# Shaping a minibinder against the mRNA interferase MazF

A tyrosine sat in a loop of the target, offering a broad ring for nonpolar contact and a hydroxyl for hydrogen bonding. That target was MazF, a bacterial toxin that cleaves RNA.

The MazF sequence: MPTFEKGAVVRVPFPYTDRNTRQHRPALVVSNGGVGEDGALVWVVMITSAENRPWQGDIPFNDSFQDAGLPAPSVVRPCKIAAIEARHAERIGDVSPAMLREVESVIRRLLNL

The starting minibinder, 83 residues long: MKKELTLEEKIKIGEELFELFLKNKNLSKAALLIPTNYLILAYAFATGKKTVSKSELRKFAKKIKPKYRKYFLENIDIIFEDN

The predicted pose of the binder on its target:
Amino acid sequence: MPTFEKGAVVRVPFPYTDRNTRQHRPALVVSNGGVGEDGALVWVVMITSAENRPWQGDIPFNDSFQDAGLPAPSVVRPCKIAAIEARHAERIGDVSPAMLREVESVIRRLLNL
Amino acid sequence: MKKELTLEEKIKIGEELFELFLKNKNLSKAALLIPTNYLILAYAFATGKKTVSKSELRKFAKKIKPKYRKYFLENIDIIFEDN
Repeated sequence: MPTFEKGAVVRVPFPYTDRNTRQHRPALVVSNGGVGEDGALVWVVMITSAENRPWQGDIPFNDSFQDAGLPAPSVVRPCKIAAIEARHAERIGDVSPAMLREVESVIRRLLNL
Repeated sequence: MKKELTLEEKIKIGEELFELFLKNKNLSKAALLIPTNYLILAYAFATGKKTVSKSELRKFAKKIKPKYRKYFLENIDIIFEDN
């Protein structure tokens, strides 16, 4: 079973009304190791194009998107937090520790932690 | 290769996450997006669909216990924004 550390950038299934024939999008892992009874889940926040309508709490990659394994300018969108099956994810990169810390700060405010 | 969990088994997992988060009074209701997204993906994989609509998910919600169904239905509008 694949495991992911927080800060990993992964491709995950994303079936929400996207007419693209490939239903995978990048996401940022925000959990440590497996979550759930058998460690089969990972918690992610979605990554989307920087050209999309901005949401409050979006965190831009700016010039660092290539370093994270992303093909285009992108933002992390903590409001689209999800649990996914780890076996459906494929690692494509990492974010910097500083960016991970910023994302975690937004998640704490979002979840009232 | 291990057997994929059934949709019914995944529904129970999502409901357990709903219950866990609802019991924590300090936790924002935004946390309920986590089990909501899990269940949407579980439905999509079980049906083989590349995309799912809110209409389908409203029908699917009938398989979720009423206690959690109302939160699932509220959250699908949020999740589908800008998709």

Every structure and outcome here was computed rather than measured, and real binding may differ. Each round introduced mutations into the best design so far and was judged against it.

## Round 1: L27→R, Y38→Q, D82→G

With L27→R, Y38→Q and D82→G, predicted affinity decreased. Helix 2 lost an aromatic ring and two loop positions changed charge, but neither design could be placed reliably on MazF, so no contact explained the drop.

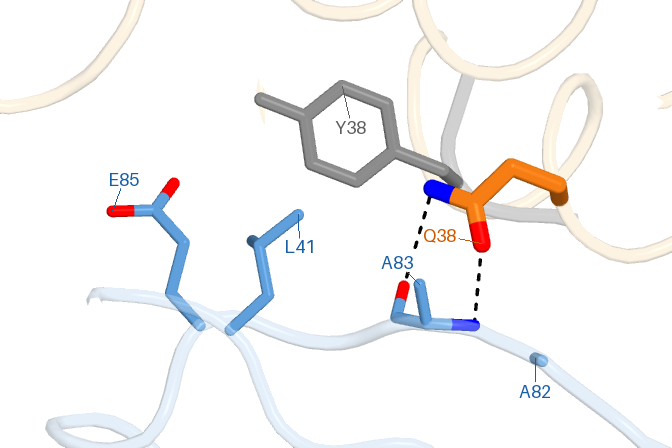
Y38→Q near MazF's L41, A83 and E85, with the old side chain gray, the new one orange and target residues blue. These views use one predicted model apiece and draw its polar contacts as dashes; some don't hold up in repeat predictions, and the text doesn't count them.

## Round 2: F45→A, N83→L

F45→A and N83→L left predicted affinity about the same. A ring in helix 2 shrank to a methyl group and the terminal side chain became nonpolar, while the binder's placement stayed uncertain. Neither mutation was kept.

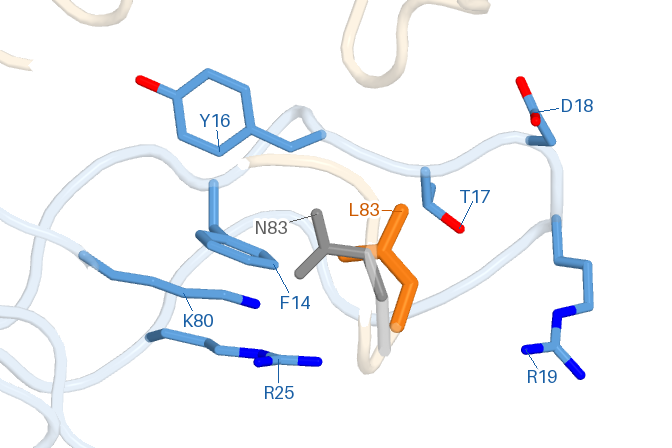
N83→L with the target's F14, Y16, R25 and K80.

## Round 3: F45→L

F45→L was predicted neither to stabilize nor to destabilize the complex appreciably. Leucine preserved the hydrophobic character of this helix 2 position, but no dependable binding mode emerged, and the starting design stood.

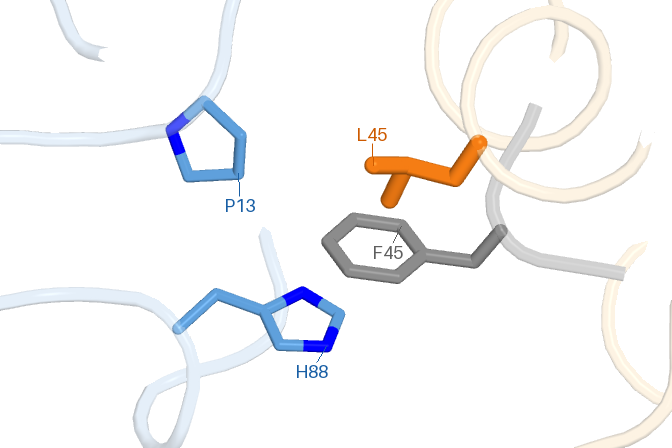
F45→L beside MazF's P13 and H88.

## Round 4: D82→L

Predicted affinity held roughly steady with D82→L. Removing a negative charge from the binder's tail left its position unresolved, and the mutation was dropped.

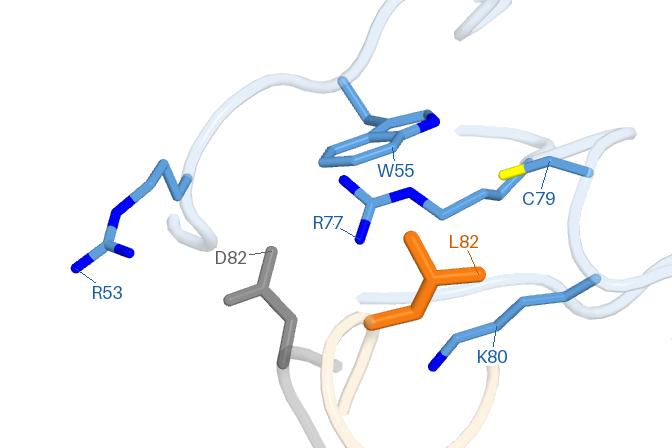
D82→L among the target's R53, W55, R77 and K80.

## Round 5: I40→V, E81→R

I40→V and E81→R increased predicted affinity. The binder now had a well-defined position. Its V40, in helix 2, rested against MazF's loop tyrosine, Y16, while R81 in its tail lay against the target's W55 and made a backbone hydrogen bond to the target's K80.

Replacing an acid with arginine plausibly suited a patch containing MazF's indole ring, although neither mutation was tested alone. Both were carried forward.

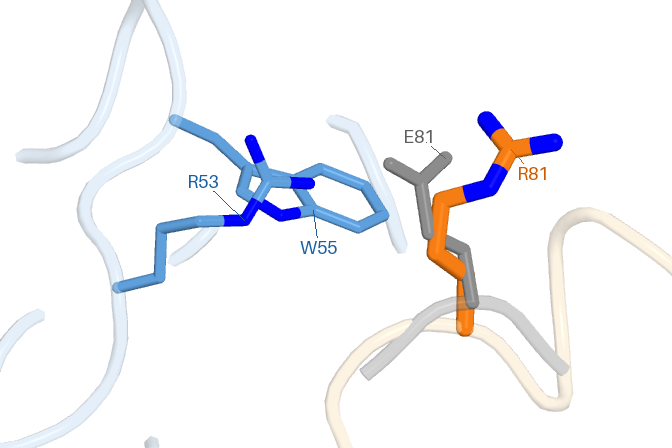
E81→R near the target's R53 and W55.

## Round 6: K10→L, I34→F

K10→L and I34→F were predicted to destabilize the complex greatly. In helix 1, K10 had formed a salt bridge with MazF's E85, despite the target's positive R87 nearby. In helix 2, I34 had nestled against MazF's W43, I81 and A83.

The variant had no reliable placement. Losing the charge pair, crowding the hydrophobic patch with a larger ring, or both could have been responsible.

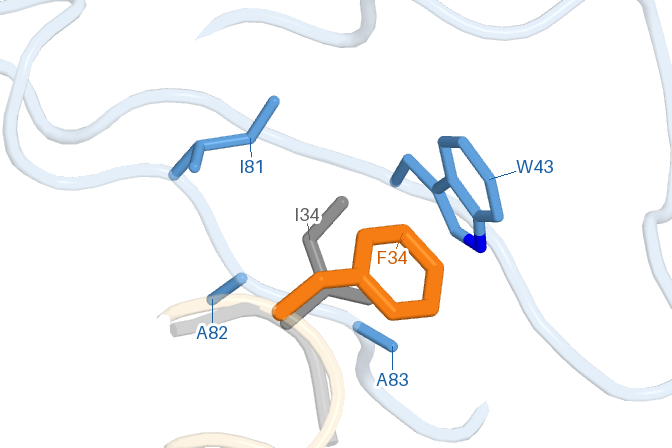
I34→F by MazF's W43, I81 and A83, with the variant laid onto the earlier design's pose.

## Round 7: N26→D, V52→L, D82→L

Predicted affinity decreased sharply with N26→D, V52→L and D82→L, all in loops. The backbones of the binder's N26 and V52 had hydrogen-bonded to MazF's N112 and P15, respectively. Its D82 had formed a salt bridge with the target's R53 and a hydrogen bond to W55.

Leucine's side chain could supply neither polar contact, which may have contributed, but the variant's position was too uncertain to tell.

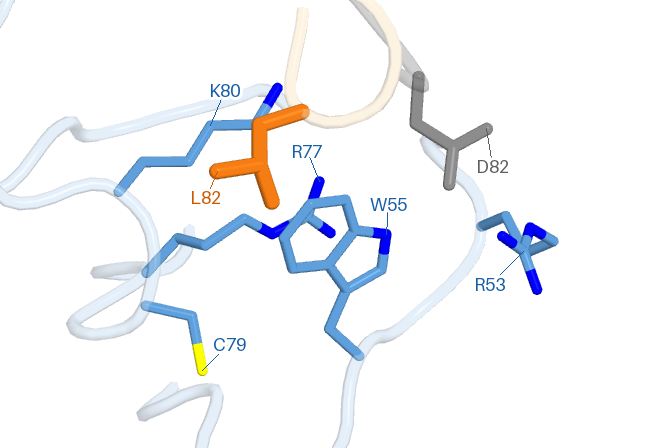
D82→L near MazF's R53, W55 and R77, with the variant superimposed on the earlier design's pose.

## Round 8: A30→K, Y38→R, I79→V

A30→K, Y38→R and I79→V decreased predicted affinity. In helix 2, A30 had grazed MazF's I81, L110 and L111, and Y38 had leaned on MazF's L41. In helix 4, I79 had met the target's Y16.

The binding mode became unclear again. Two charges facing nonpolar surface were a plausible cost, as was a shorter side chain beside the tyrosine.

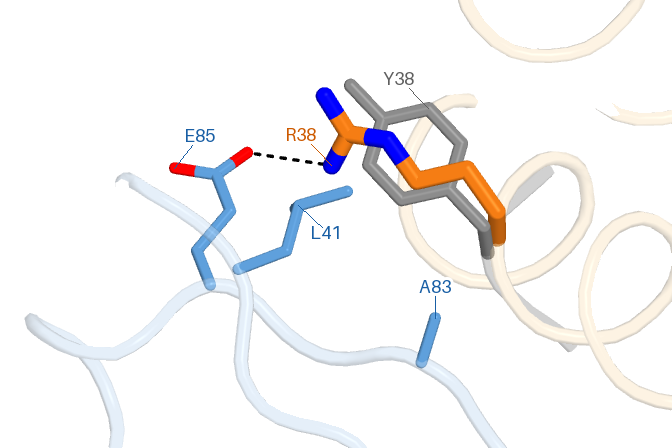
Y38→R with the target's L41, A83 and E85.

## Round 9: F45→L, K50→Y, D82→N

Together, F45→L, K50→Y and D82→N were predicted to destabilize the complex. The binder's F45 had sat against MazF's P13 and H88, and its loop residue K50 had brushed MazF's F14 and P15. Asparagine at position 82 lacked the charge to pair with the target's R53. With no trustworthy placement for the variant, these effects could not be separated.

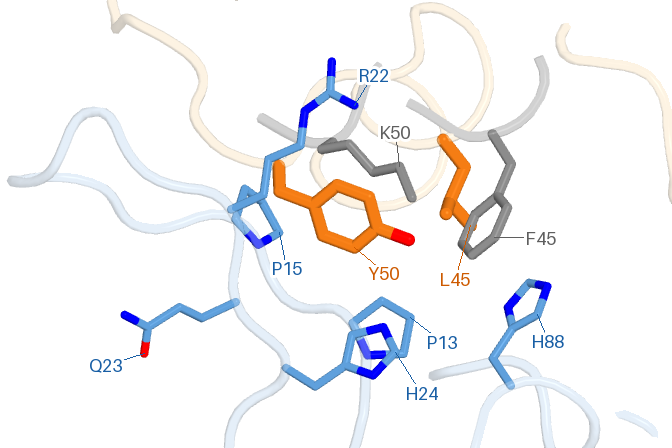
K50→Y and F45→L near MazF's P13, P15, Q23 and H88.

## Round 10: V52→S

V52→S alone decreased predicted affinity. Valine had shared a backbone-to-backbone hydrogen bond with MazF's P15, whereas serine only skimmed that proline. The binder's tail also lost contacts with the target's F14, Y16 and K80, though its N-terminal end gained hydrogen bonds to the target's R87 and H88.

Valine's branched side chain may have held the loop in shape, which would explain how a side-chain change cost a backbone bond.

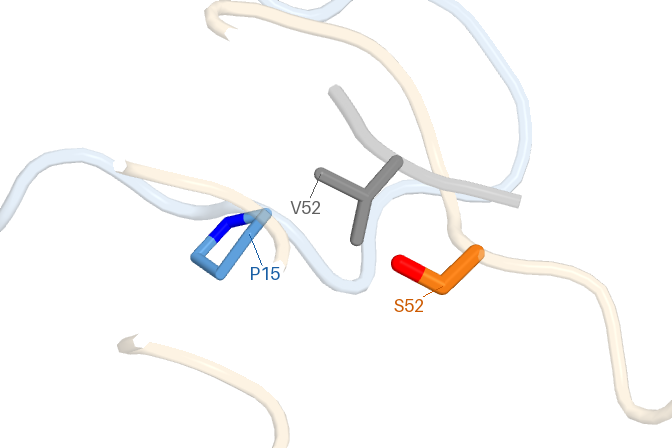
V52→S beside the target's P15.

## Round 11: E16→R

E16→R was predicted to stabilize the complex. This helix 1 glutamate had made no persistent contact with MazF, and the arginine only just reached the target's E37. So light a touch explained little, but a positive charge near that acid probably improved the electrostatics. The mutation joined the best design so far.

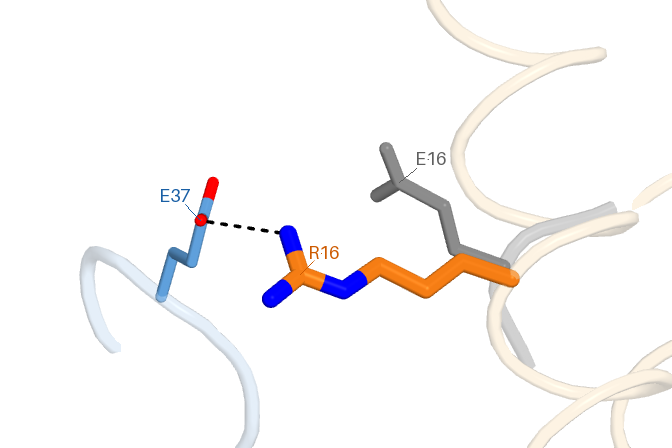
E16→R near MazF's E37.

## Round 12: A30→L, V52→K, R81→Y

Predicted affinity decreased with A30→L, V52→K and R81→Y. Leucine at position 30 met MazF's L110, as alanine had, but K52 and Y81 made no lasting contact, giving up the target's P15, W55 and K80.

The binder shifted, gaining contacts with MazF's L41, R87 and H88 while its N37 and V40 let go of the target's Y16. Losing the two loop anchors probably permitted that movement.

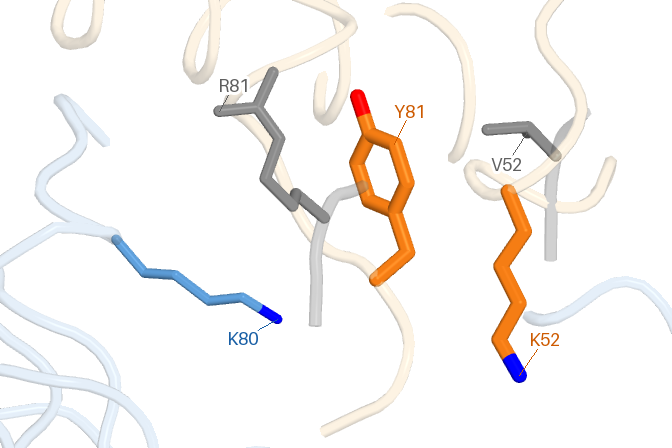
V52→K and R81→Y with MazF's K80, the old binder laid onto the new pose.

## Round 13: N37→S, V40→I, I79→F

N37→S, V40→I and I79→F increased predicted affinity greatly. In helix 2, N37 had hydrogen-bonded to MazF's Y16 and the backbone of its I81. The smaller serine bonded instead to the backbone of the target's A83, staying against A82. The binder's I40 and F79 both brought larger nonpolar side chains to the target's Y16.

The binder's D82 lost its bonds to MazF's R53 and W55, but binder residues 78, 82 and 83 gained backbone-mediated hydrogen bonds with the target's K80, R77 and R53. Fuller burial of the tyrosine was a plausible benefit, though no single mutation could be credited. All three were kept, restoring the original isoleucine at position 40.

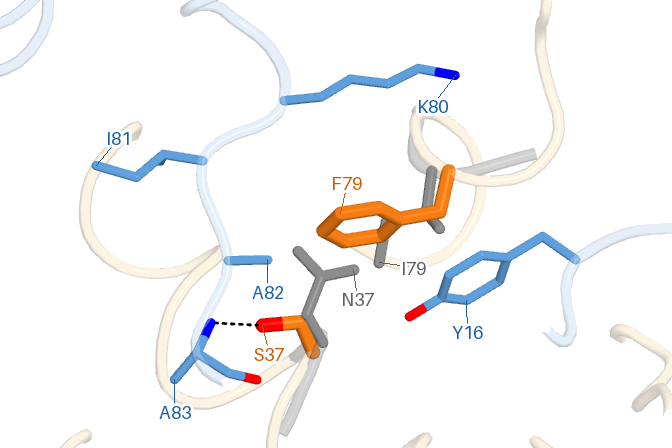
N37→S and I79→F with the target's Y16 and K80 through A83.

## Round 14: Y38→L, K50→E, F80→L

Y38→L, K50→E and F80→L were predicted to destabilize the complex. The binder's L38 still reached MazF's L41, but E50 lost lysine's contact with the target's Q23, and position 80 in helix 4 moved from the target's Y16 to T17.

Despite gains elsewhere, the binder's I40 also left the tyrosine, and its V52 lost the bond to MazF's P15. A looser hold on this target loop seemed the likeliest cause.

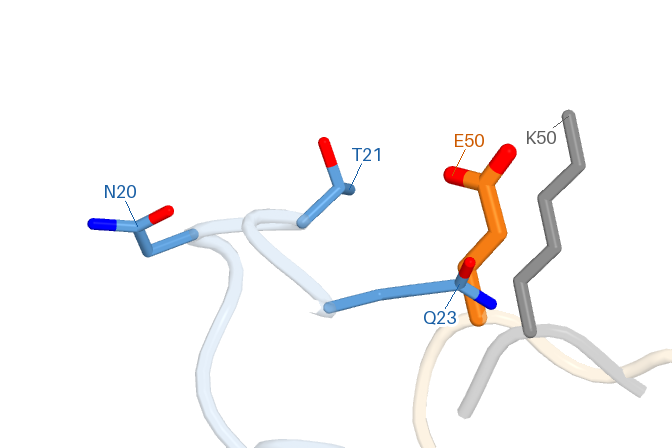
K50→E near MazF's N20, T21 and Q23.

## Round 15: I78→Y, D82→W

With I78→Y and D82→W, predicted affinity decreased steeply. In helix 4, Y78 kept isoleucine's contact with MazF's W55 but exchanged a backbone hydrogen bond to the target's K80 for a bond to C79. The binder's W82 retained the backbone bond to MazF's R77 and spread onto F14, R25 and T48, while its N83 lost a bond to the target's W55.

Added contact did not help. Bulky rings may have strained the tail, or the acid may have been missed among MazF's basic residues.

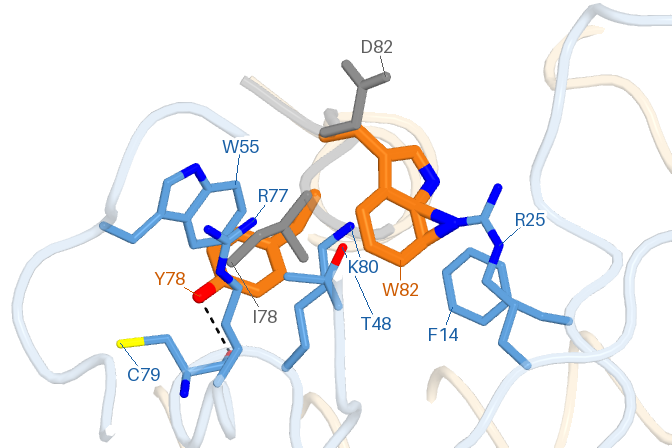
D82→W and I78→Y among the target's F14, R25, W55, R77 and K80.

## Round 16: I78→L

I78→L decreased predicted affinity. Leucine touched MazF's W55 and K80, and the binder's A44 gained contact with the target's P15, but position 78 lost its backbone hydrogen bond to K80. Tyrosine had lost the same bond, suggesting that isoleucine's branching close to the main chain helped position it.

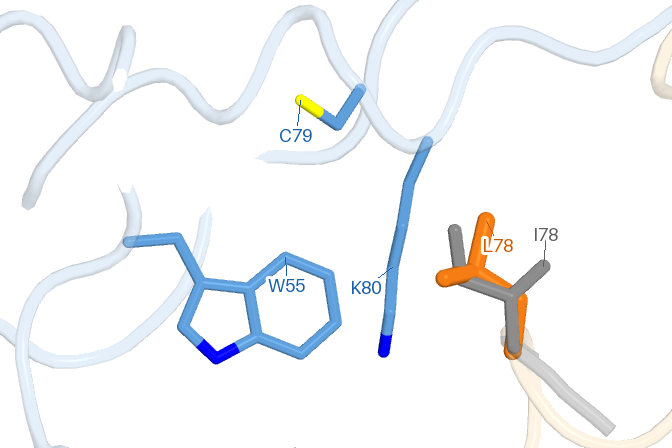
I78→L beside MazF's W55, C79 and K80.

## Round 17: I34→M, S37→M

I34→M and S37→M were predicted to destabilize the complex. The binder's M34 stayed against MazF's W43 and I81 and added a backbone bond with A83. Its M37 reached the target's F14 but lost serine's hydrogen bond, and its I40 parted from the target's Y16. Helix 2 gained other contacts, yet two long, flexible side chains may have fitted poorly so close to MazF's strand.

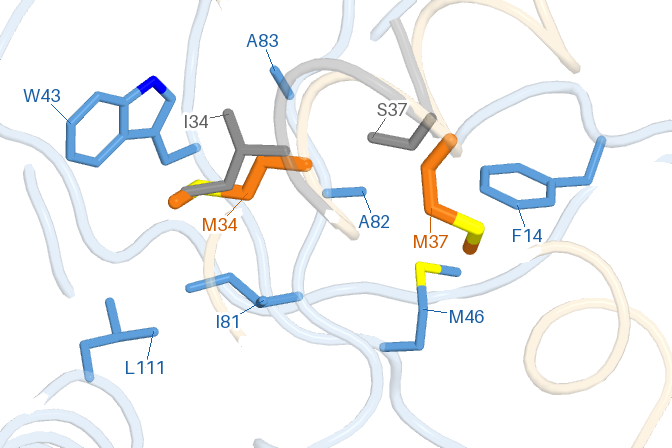
I34→M and S37→M with the target's F14, W43, I81, A82 and A83.

## What the predictions favored

The best design overall came from round 13, with a confidently modelled interface and far higher predicted affinity than the start. It carried E16→R, N37→S, I79→F and E81→R.

Its sequence: MKKELTLEEKIKIGERLFELFLKNKNLSKAALLIPTSYLILAYAFATGKKTVSKSELRKFAKKIKPKYRKYFLENIDIFFRDN

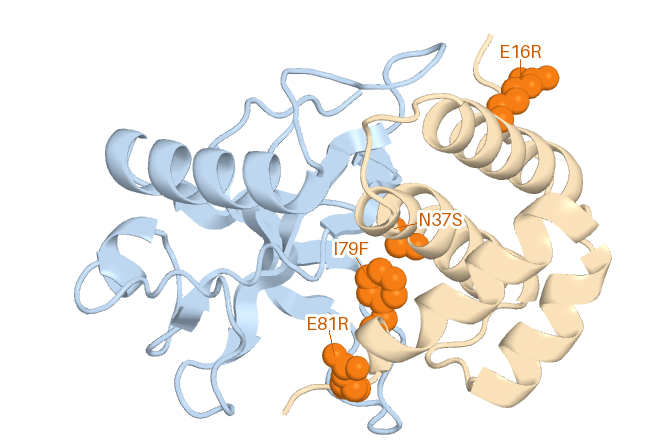
The whole final complex, with MazF pale blue, the binder pale orange and side chains that differ from the start as orange spheres.

The predictions favored surrounding MazF's Y16 with large nonpolar side chains, here the binder's I40, F79 and F80. On helix 2, they favored isoleucine at 34 against the target's W43 and I81, and a small hydrogen-bonding residue at 37 beside the target's A83, with the binder's Y38 and F45 covering MazF's L41 and P13.

Branched V52 and I78 on the binder appeared to support backbone bonds to the target's P15 and K80, while the binder's R81 lay against MazF's W55. Positive residues at binder positions 10 and 16 suited the target's E85 and E37.

The changes to avoid, mostly inferred from combined mutations, were bulky rings at binder positions 34, 78 and 82, charges on the nonpolar face of helix 2, and replacements for V52 or I78, even one as conservative as leucine.